# Redesigning an antibody against ArsR, one residue at a time

The target is the DNA-binding transcriptional repressor ArsR from Enterobacterales.

Target sequence: MNENEIFKALADPTRRAIFEKLAIGSMNASALREGMQISQSAMSQHLAVLRHAGLVCEERQGVSSITKSIPRVWR

Starting antibody Fv, with heavy (HC) and light (LC) chains each numbered sequentially: VH: EVQLVQSGAEVKKPGASVKVSCKASGFTFTSYFFHWVRQRPGQGLEWIGWINADDGRTMFDPKFQGKARITVDASISTAYLELSRLRSDDTAVYYCSRDTLDYWGQGTLVTVSS VL: AVVMTQTPLSLPVTLGQPASISCKSSQSVLKIYGILLFNWFQQRPGQSPKRLIYLLSNRDSGVPDRFSGSGSGTDFTLKISRVEAEDLGVYYCWQLHDNIGTFGQGTKLEIK

Here is the predicted structure of the unmutated complex.
Amino acid sequence: MNENEIFKALADPTRRAIFEKLAIGSMNASALREGMQISQSAMSQHLAVLRHAGLVCEERQGVSSITKSIPRVWR
Amino acid sequence: EVQLVQSGAEVKKPGASVKVSCKASGFTFTSYFFHWVRQRPGQGLEWIGWINADDGRTMFDPKFQGKARITVDASISTAYLELSRLRSDDTAVYYCSRDTLDYWGQGTLVTVSS
Amino acid sequence: AVVMTQTPLSLPVTLGQPASISCKSSQSVLKIYGILLFNWFQQRPGQSPKRLIYLLSNRDSGVPDRFSGSGSGTDFTLKISRVEAEDLGVYYCWQLHDNIGTFGQGTKLEIK
């Protein structure tokens, strides 16, 4: 139960843009990074924050939003 | 800087097909989702579907399933909407947009009349 | 699927006065993480739509601060604190739910 972590994770404009894109559907990690025009290390840090907040996950085919698929994080 | 430029107006007869294009510039084409949105005369916006420009995956509103087809050609940074078996009530302006609809094309009028 | 219902469908206002537009979703927008994939759009006569608000309450670049979005559950509101002539047009709410986008029917903002 990490509502405060979620709000902090989405306070950053770049993380909002990443999450907004992934909420549509999954994306190849390389395509996601190139579209954001940020370094690999910056993208890794943003994704780590989003993962810790339970907003995204990495799959074999890229990164996706988990807001619809994660019932174990309940409010 | 970010631009979505659509193909010109089309006039079609019932039963025909139409293919509308949306050429993107100013951003990395394959990093985005593209949407198509319909607006019939005097009416509101209707979402049709999206495509992931990287892998070609699509999603549609159920009412357009089997009616609409969305494709991309990454070599020319262009997304397409194809509508089949046109009816007069398919007459509308068709818009393309990207991601969560942050930028929009100028619209393409498709007129279907006998 | 989700149905988005806007009220009112037509909203006459006096310049300089506030305006409020309601949008109701037929299904609860997920609040599991405090996240609302909910946008507002403005369409001026003869123009393409333009996004005003994304993720419930974030203004797009260049959108005046007299526009604000809020809401939770099934009830969402776009407010204009003081209407100006350039605000005329039709306003749409939109959400993405289960990978499917849905628009409200639109609210036409008119002067007088």
């Amino acid at each position: 139960m990490n509502e405060n972590e979620i709000f902090k994770a989405l306070a950053d404009p770049t993380r909002r843009a990443i999450f907004e894109k992934l909420a549509i559907g999954s994306m190849n990690a390389s395509a996601l990074r190139e579209g954001m025009q940020i370094s690999q290390s910056a993208m890794s840090q943003h994704l780590a924050v989003l993962r810790h907040a339970g907003l995204v996950c990495e799959e074999r085919q890229g990164v996706s939003s988990i807001t619809k698929s994660i019932p174990r994080v309940w409010r | 800087e970010v631009q979505l430029v659509q193909s010109g107006a089309e006039v079609k007869k019932p039963g025909a097909s139409v293919k509308v294009s949306c050429k993107a510039s100013g951003f990395t084409f394959t990093s985005y989702f593209f949407h198509w949105v319909r607006q019939r005369p005097g009416q509101g916006l209707e979402w049709i579907g999206w495509i992931n420009a990287d892998d070609g995956r699509t999603m549609f509103d159920p009412k357009f399933q089997g009616k609409a087809r969305i494709t991309v050609d990454a070599s020319i940074s262009t997304a397409y909407l194809e509508l089949s078996r046109l009816r007069s009530d398919d007459t509308a302006v068709y818009y393309c947009s990207r991601d969560t609809l942050d930028y929009w094309g100028q619209g393409t009028l498709v007129t279907v009349s006998s | 699927a989700v149905v988005m219902t806007q009220t009112p469908l037509s909203l006459p206002v006096t310049l300089g006065q506030p305006a409020s537009i309601s949008c109701k979703s037929s299904q609860s927008v997920l609040k599991i993480y405090g996240i609302l994939l909910f946008n507002w759009f403005q369409q001026r006569p003869g123009q393409s739509p333009k996004r005003l608000i994304y993720l419930l309450s974030n203004r797009d670049s260049g959108v005046p601060d007299r526009f604000s979005g809020s809401g939770s559950g099934t009830d969402f509101t776009l407010k204009i604190s003081r209407v100006e002539a350039e605000d005329l047009g039709v306003y749409y709410c939109w959400q993405l739910h289960d990978n499917i986008g849905t628009f409200g029917q639109g609210t036409k903002l008119e002067i007088k």

None of these antibodies has been made or tested, so every structure and binding effect described here is a prediction.

## 1. What does HC D99S do in CDR-H3?

Result: This design is predicted to bind more weakly than the starting antibody, which remains the reference. HC D99 rests against target K21 and forms a salt bridge with it. With serine, the antibody adopts a different pose, in which this residue hydrogen-bonds to target N4. The charge pair probably helps hold the original orientation.

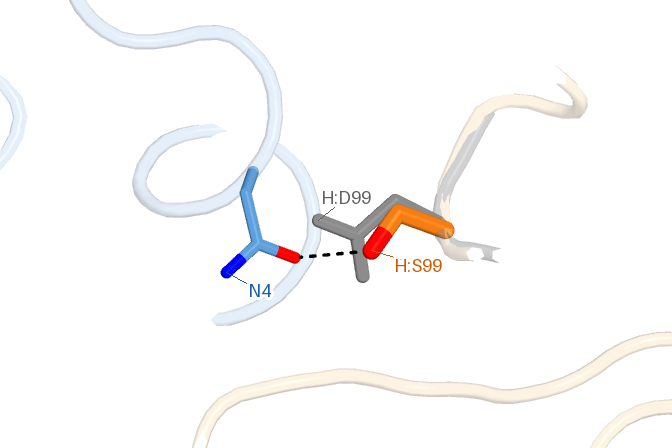
HC D99S with the old binder laid onto the new pose, showing the old side chain in gray, the new in orange and target N4 in blue. Each close-up shows one of several predicted models, with close polar atoms joined by dashes; only those that persist from model to model count as bonds in the text.

## 2. How does HC Y32R fare in CDR-H1?

Result: The calculation strongly disfavors it. HC Y32 only grazes target K21, M27 and G35, yet arginine leaves the antibody without a reliable pose. Such light contacts do not explain the loss, although a positive charge near K21 may contribute.

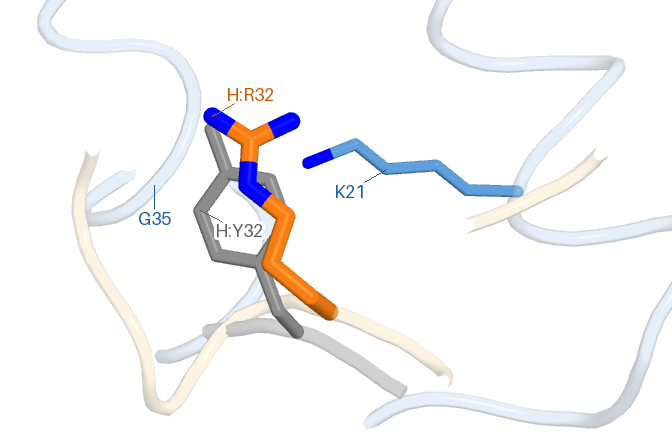
HC Y32R beside target K21 and G35.

## 3. Does LC D98N in CDR-L3 change anything?

Result: Predicted affinity is about the same, and the reference stands. The neutral amide gives up a salt bridge to target K68, while LC I35 loses contact with target L55. This charge pair seems to contribute little.

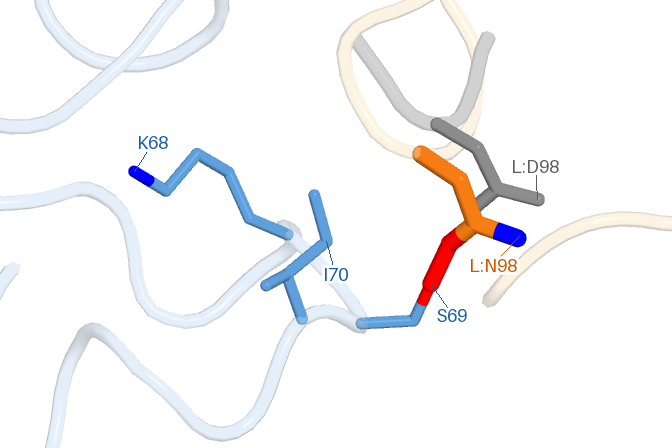
LC D98N with target K68, S69 and I70.

## 4. What happens with HC S31H in CDR-H1?

Result: The design is a poorer predicted binder. HC S31 hydrogen-bonds through its backbone to target K21, and also bonds to the backbone of target A31 and G35. Histidine yields no dependable pose, perhaps because its ring cannot fit where a small hydroxyl approaches the target's main chain.

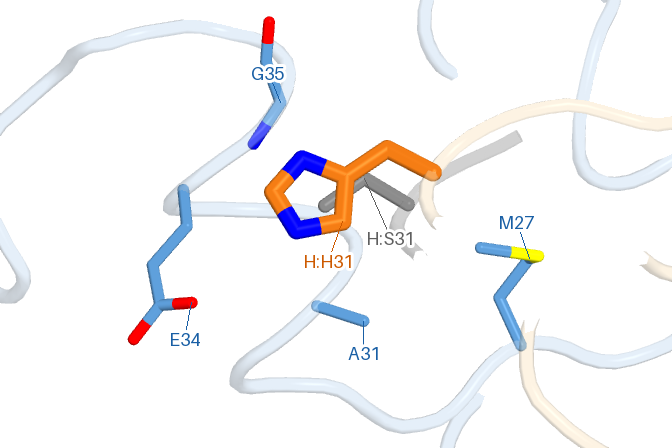
HC S31H near target M27, A31, E34 and G35.

## 5. What is the effect of LC L96R in CDR-L3?

Result: Predicted affinity increases, and this design becomes the reference. Arginine lies against target I24 as leucine does, but the pose shifts. LC I32 now meets target I6 and LC L36 meets target F19, while LC I35 lets go of both. HC T100 loses its hydrogen bond to target E20. The gain may come from this reseating of CDR-L1, since arginine finds no new partner itself.

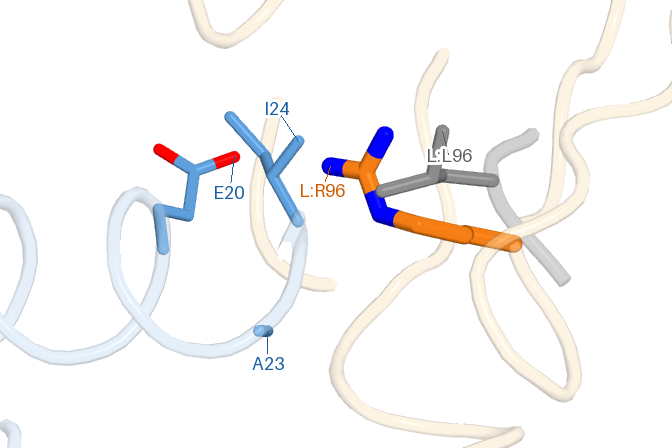
LC L96R with target E20, A23 and I24.

## 6. How does HC T100N in CDR-H3 compare?

Result: The calculation shows no real preference, so threonine stays. In the reference, HC T100 leans on target E20. Asparagine keeps that contact, hydrogen-bonds to the E20 backbone and reaches target I24. The cost of stripping water from the amide may offset these additions.

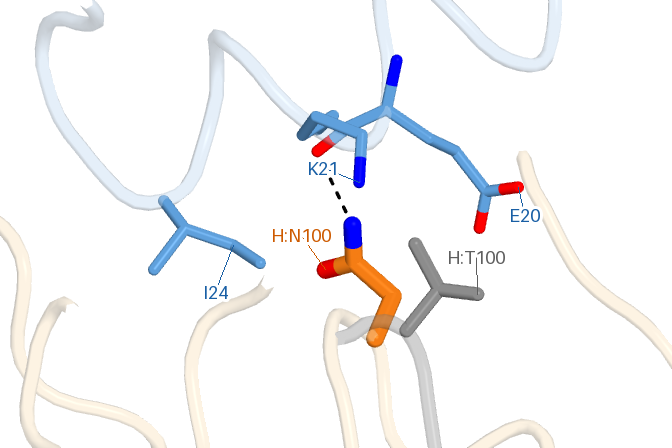
HC T100N beside target E20, K21 and I24.

## 7. What about HC T100H?

Result: This design is expected to be a much weaker binder. Threonine's contact with target E20 gives way to an uncertain pose. Since threonine and asparagine are both accepted, the likely problem is histidine's bulkier ring meeting the target helix.

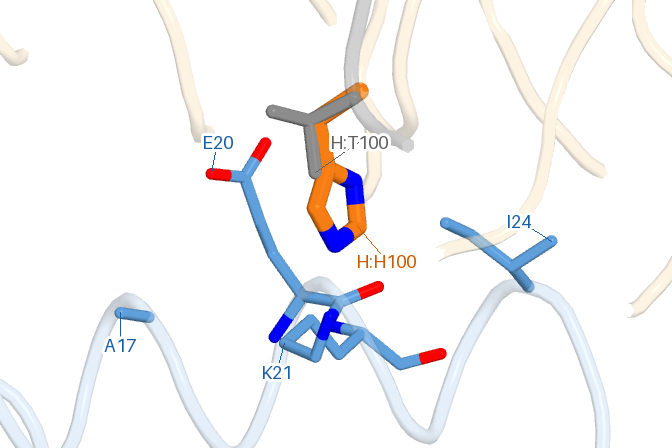
HC T100H laid onto the reference pose, with target A17, E20, K21 and I24.

## 8. How does CDR-H3 respond to HC D99W?

Result: Predicted affinity decreases sharply. The reference aspartate touches target K21 and I24 and pairs with the lysine's charge. With tryptophan, no convincing pose emerges. Its large, neutral ring cannot form the salt bridge and may also crowd the site.

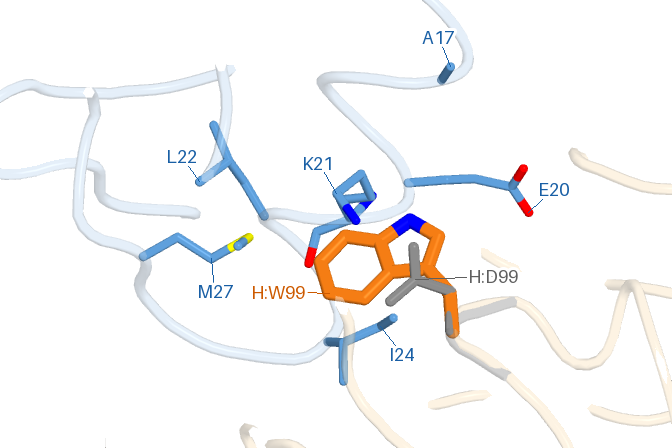
HC D99W laid onto the reference pose, with target residues including E20, K21 and I24.

## 9. What follows from LC L36M in CDR-L1?

Result: Predicted binding is essentially unchanged, and leucine is kept. LC L36 sits against target L10 and F19, whereas methionine makes no lasting contact. Its neighbors appear to compensate: LC I32 moves from target I6 to F19, LC Y33 picks up I6, and LC I35 reaches L10.

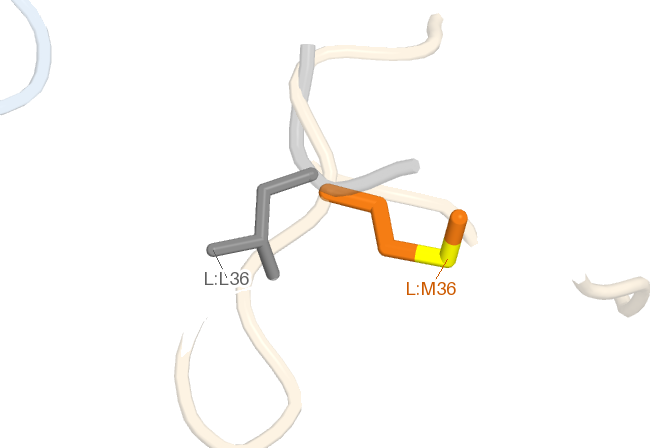
LC L36M with the old binder laid onto the new pose and no target residue close enough to draw.

## 10. Where does HC S31N leave the design?

Result: It is a far poorer predicted binder. Serine's hydrogen bonds to target K21, A31 and G35 have no clear counterpart, because the asparagine design cannot be placed reliably. Asparagine and histidine can both hydrogen-bond, so serine's small size and geometry probably matter more than polarity alone.

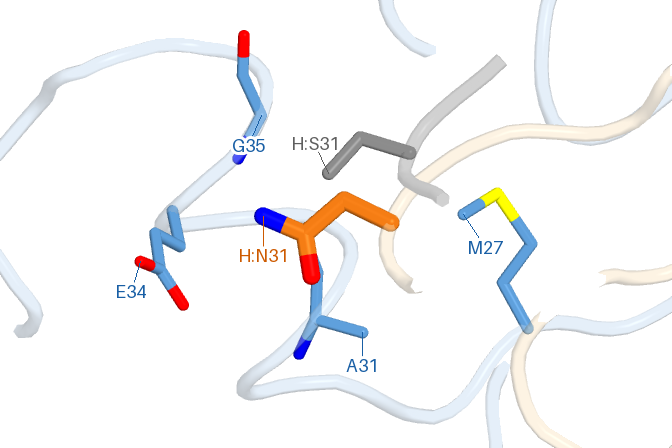
HC S31N near target M27, A31, E34 and G35.

## 11. Does LC L36V make a difference?

Result: Expected affinity stays level, and the replacement is not kept. The shorter valine gives up leucine's contacts with target L10 and F19. LC I32 again moves from target I6 to F19, and LC Y33 takes over I6. Elsewhere, LC N99 gains a hydrogen bond to the target I24 backbone, and LC L55 leaves target R16. CDR-L1 seems able to cover this hydrophobic patch in several ways.

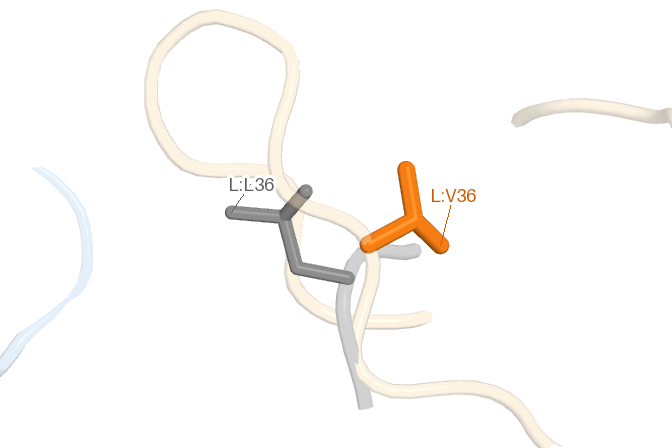
LC L36V with the old binder laid onto the new pose and no target residue near enough to show.

## 12. What does HC D99N do?

Result: The design is predicted to bind much more weakly, and its pose is unresolved. Asparagine is nearly the same size as aspartate but cannot form a salt bridge with target K21. Together with the serine and tryptophan designs, this points to negative charge as the important feature here.

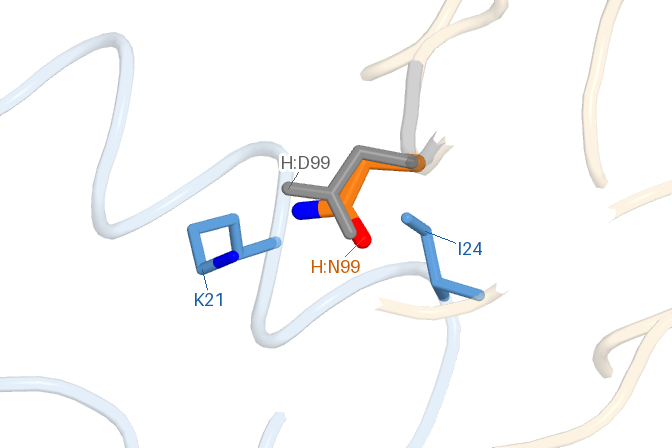
HC D99N laid onto the reference pose, with target K21 and I24.

## 13. How does LC L55R fare in CDR-L2?

Result: It is favored by the calculation and joins LC L96R in the reference. Leucine contacts target R16, F19 and E20. Arginine stays against E20 and adds a salt bridge to it, which plausibly outweighs repulsion from nearby R16. Other new contacts may help: HC W50 meets target G25, LC L36 meets R16, and LC Y33 hydrogen-bonds to the target I66 backbone.

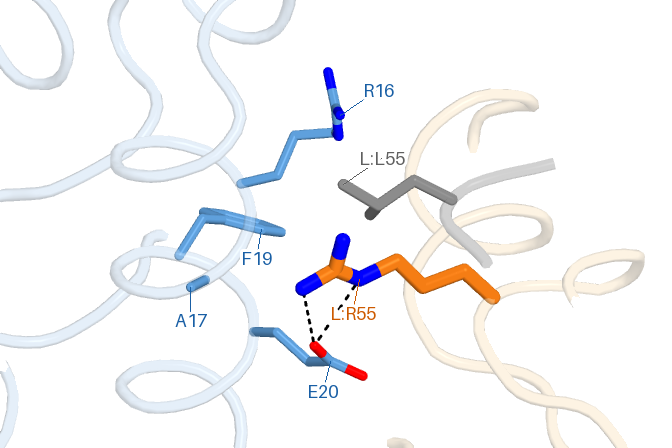
LC L55R with target R16, A17, F19 and E20.

## 14. What happens with LC R96G in CDR-L3?

Result: Predicted affinity falls steeply, so arginine stays. LC R96 lies against target A23 and I24, while glycine gives no trustworthy pose. Both leucine and arginine offer a nonpolar stretch to I24. Removing it probably leaves a gap and may loosen the loop.

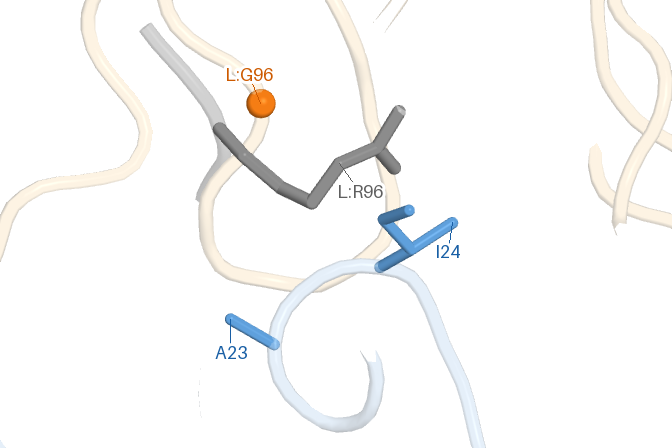
LC R96G beside target A23 and I24.

## 15. What is the effect of HC F33N in CDR-H1?

Result: This replacement is heavily disfavored by the calculation. HC F33 covers target I24, G25 and M27, where a helix runs into a loop. The asparagine design has no well-defined pose, presumably because a small polar amide cannot substitute for that broad hydrophobic face.

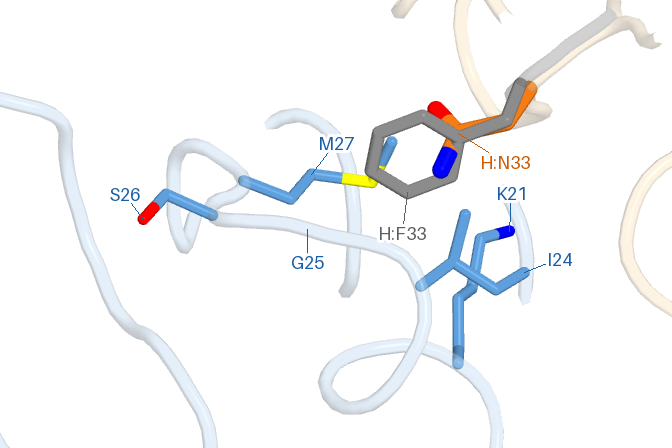
HC F33N laid onto the reference pose, with target K21, I24, G25, S26 and M27.

## 16. How does HC D54Y in CDR-H2 compare?

Result: The design is predicted to bind more tightly and becomes the reference. Aspartate touches target A31, while tyrosine spans both A31 and the loop residue N28. The ring's wider surface likely accounts for the gain, even though LC Y33 loses its hydrogen bond to target I66 and its contact with target T67.

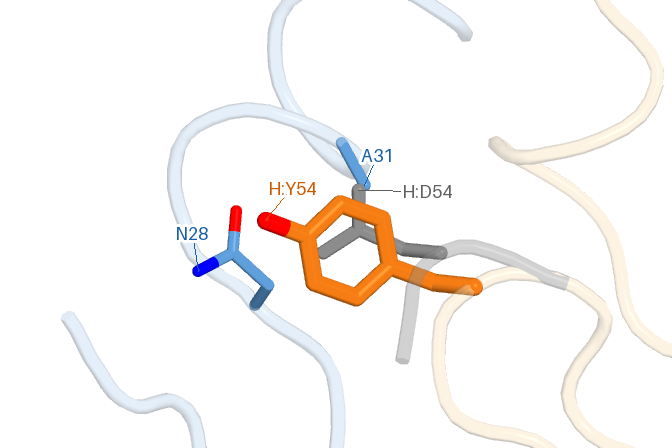
HC D54Y with target N28 and A31.

## What does ArsR want from a binder?

The best design overall carries LC L96R + LC L55R + HC D54Y and is expected to be a much stronger binder than the starting antibody.

Final sequence: VH: EVQLVQSGAEVKKPGASVKVSCKASGFTFTSYFFHWVRQRPGQGLEWIGWINAYDGRTMFDPKFQGKARITVDASISTAYLELSRLRSDDTAVYYCSRDTLDYWGQGTLVTVSS VL: AVVMTQTPLSLPVTLGQPASISCKSSQSVLKIYGILLFNWFQQRPGQSPKRLIYRLSNRDSGVPDRFSGSGSGTDFTLKISRVEAEDLGVYYCWQRHDNIGTFGQGTKLEIK

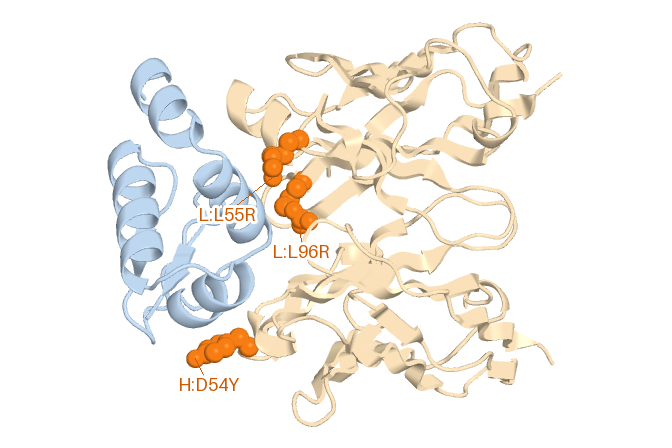
The final complex, with the target in pale blue, the binder in pale orange and side chains that differ from the start as orange spheres.

The predictions favor a binder centered on target E20 through I24 and the loop that follows. They reward complementary charges on that helix: aspartate at HC 99 facing K21, and arginine at LC 55 facing E20. Around target I24, they favor an aromatic ring at HC 33 and a long side chain at LC 96, where arginine is the best of those tried. HC W50 and LC N99 also contact I24, though neither is varied here. Near target A31, the preferred residues are a small serine at HC 31 and a broad tyrosine at HC 54.

There is more latitude at LC 36, which accepts methionine or valine, and at LC 98 and HC 100, which accept asparagine. The calculations argue against neutralizing HC D99, enlarging HC S31, placing histidine at HC 100 or arginine at HC 32, and stripping away the packing surface of HC F33 or LC R96.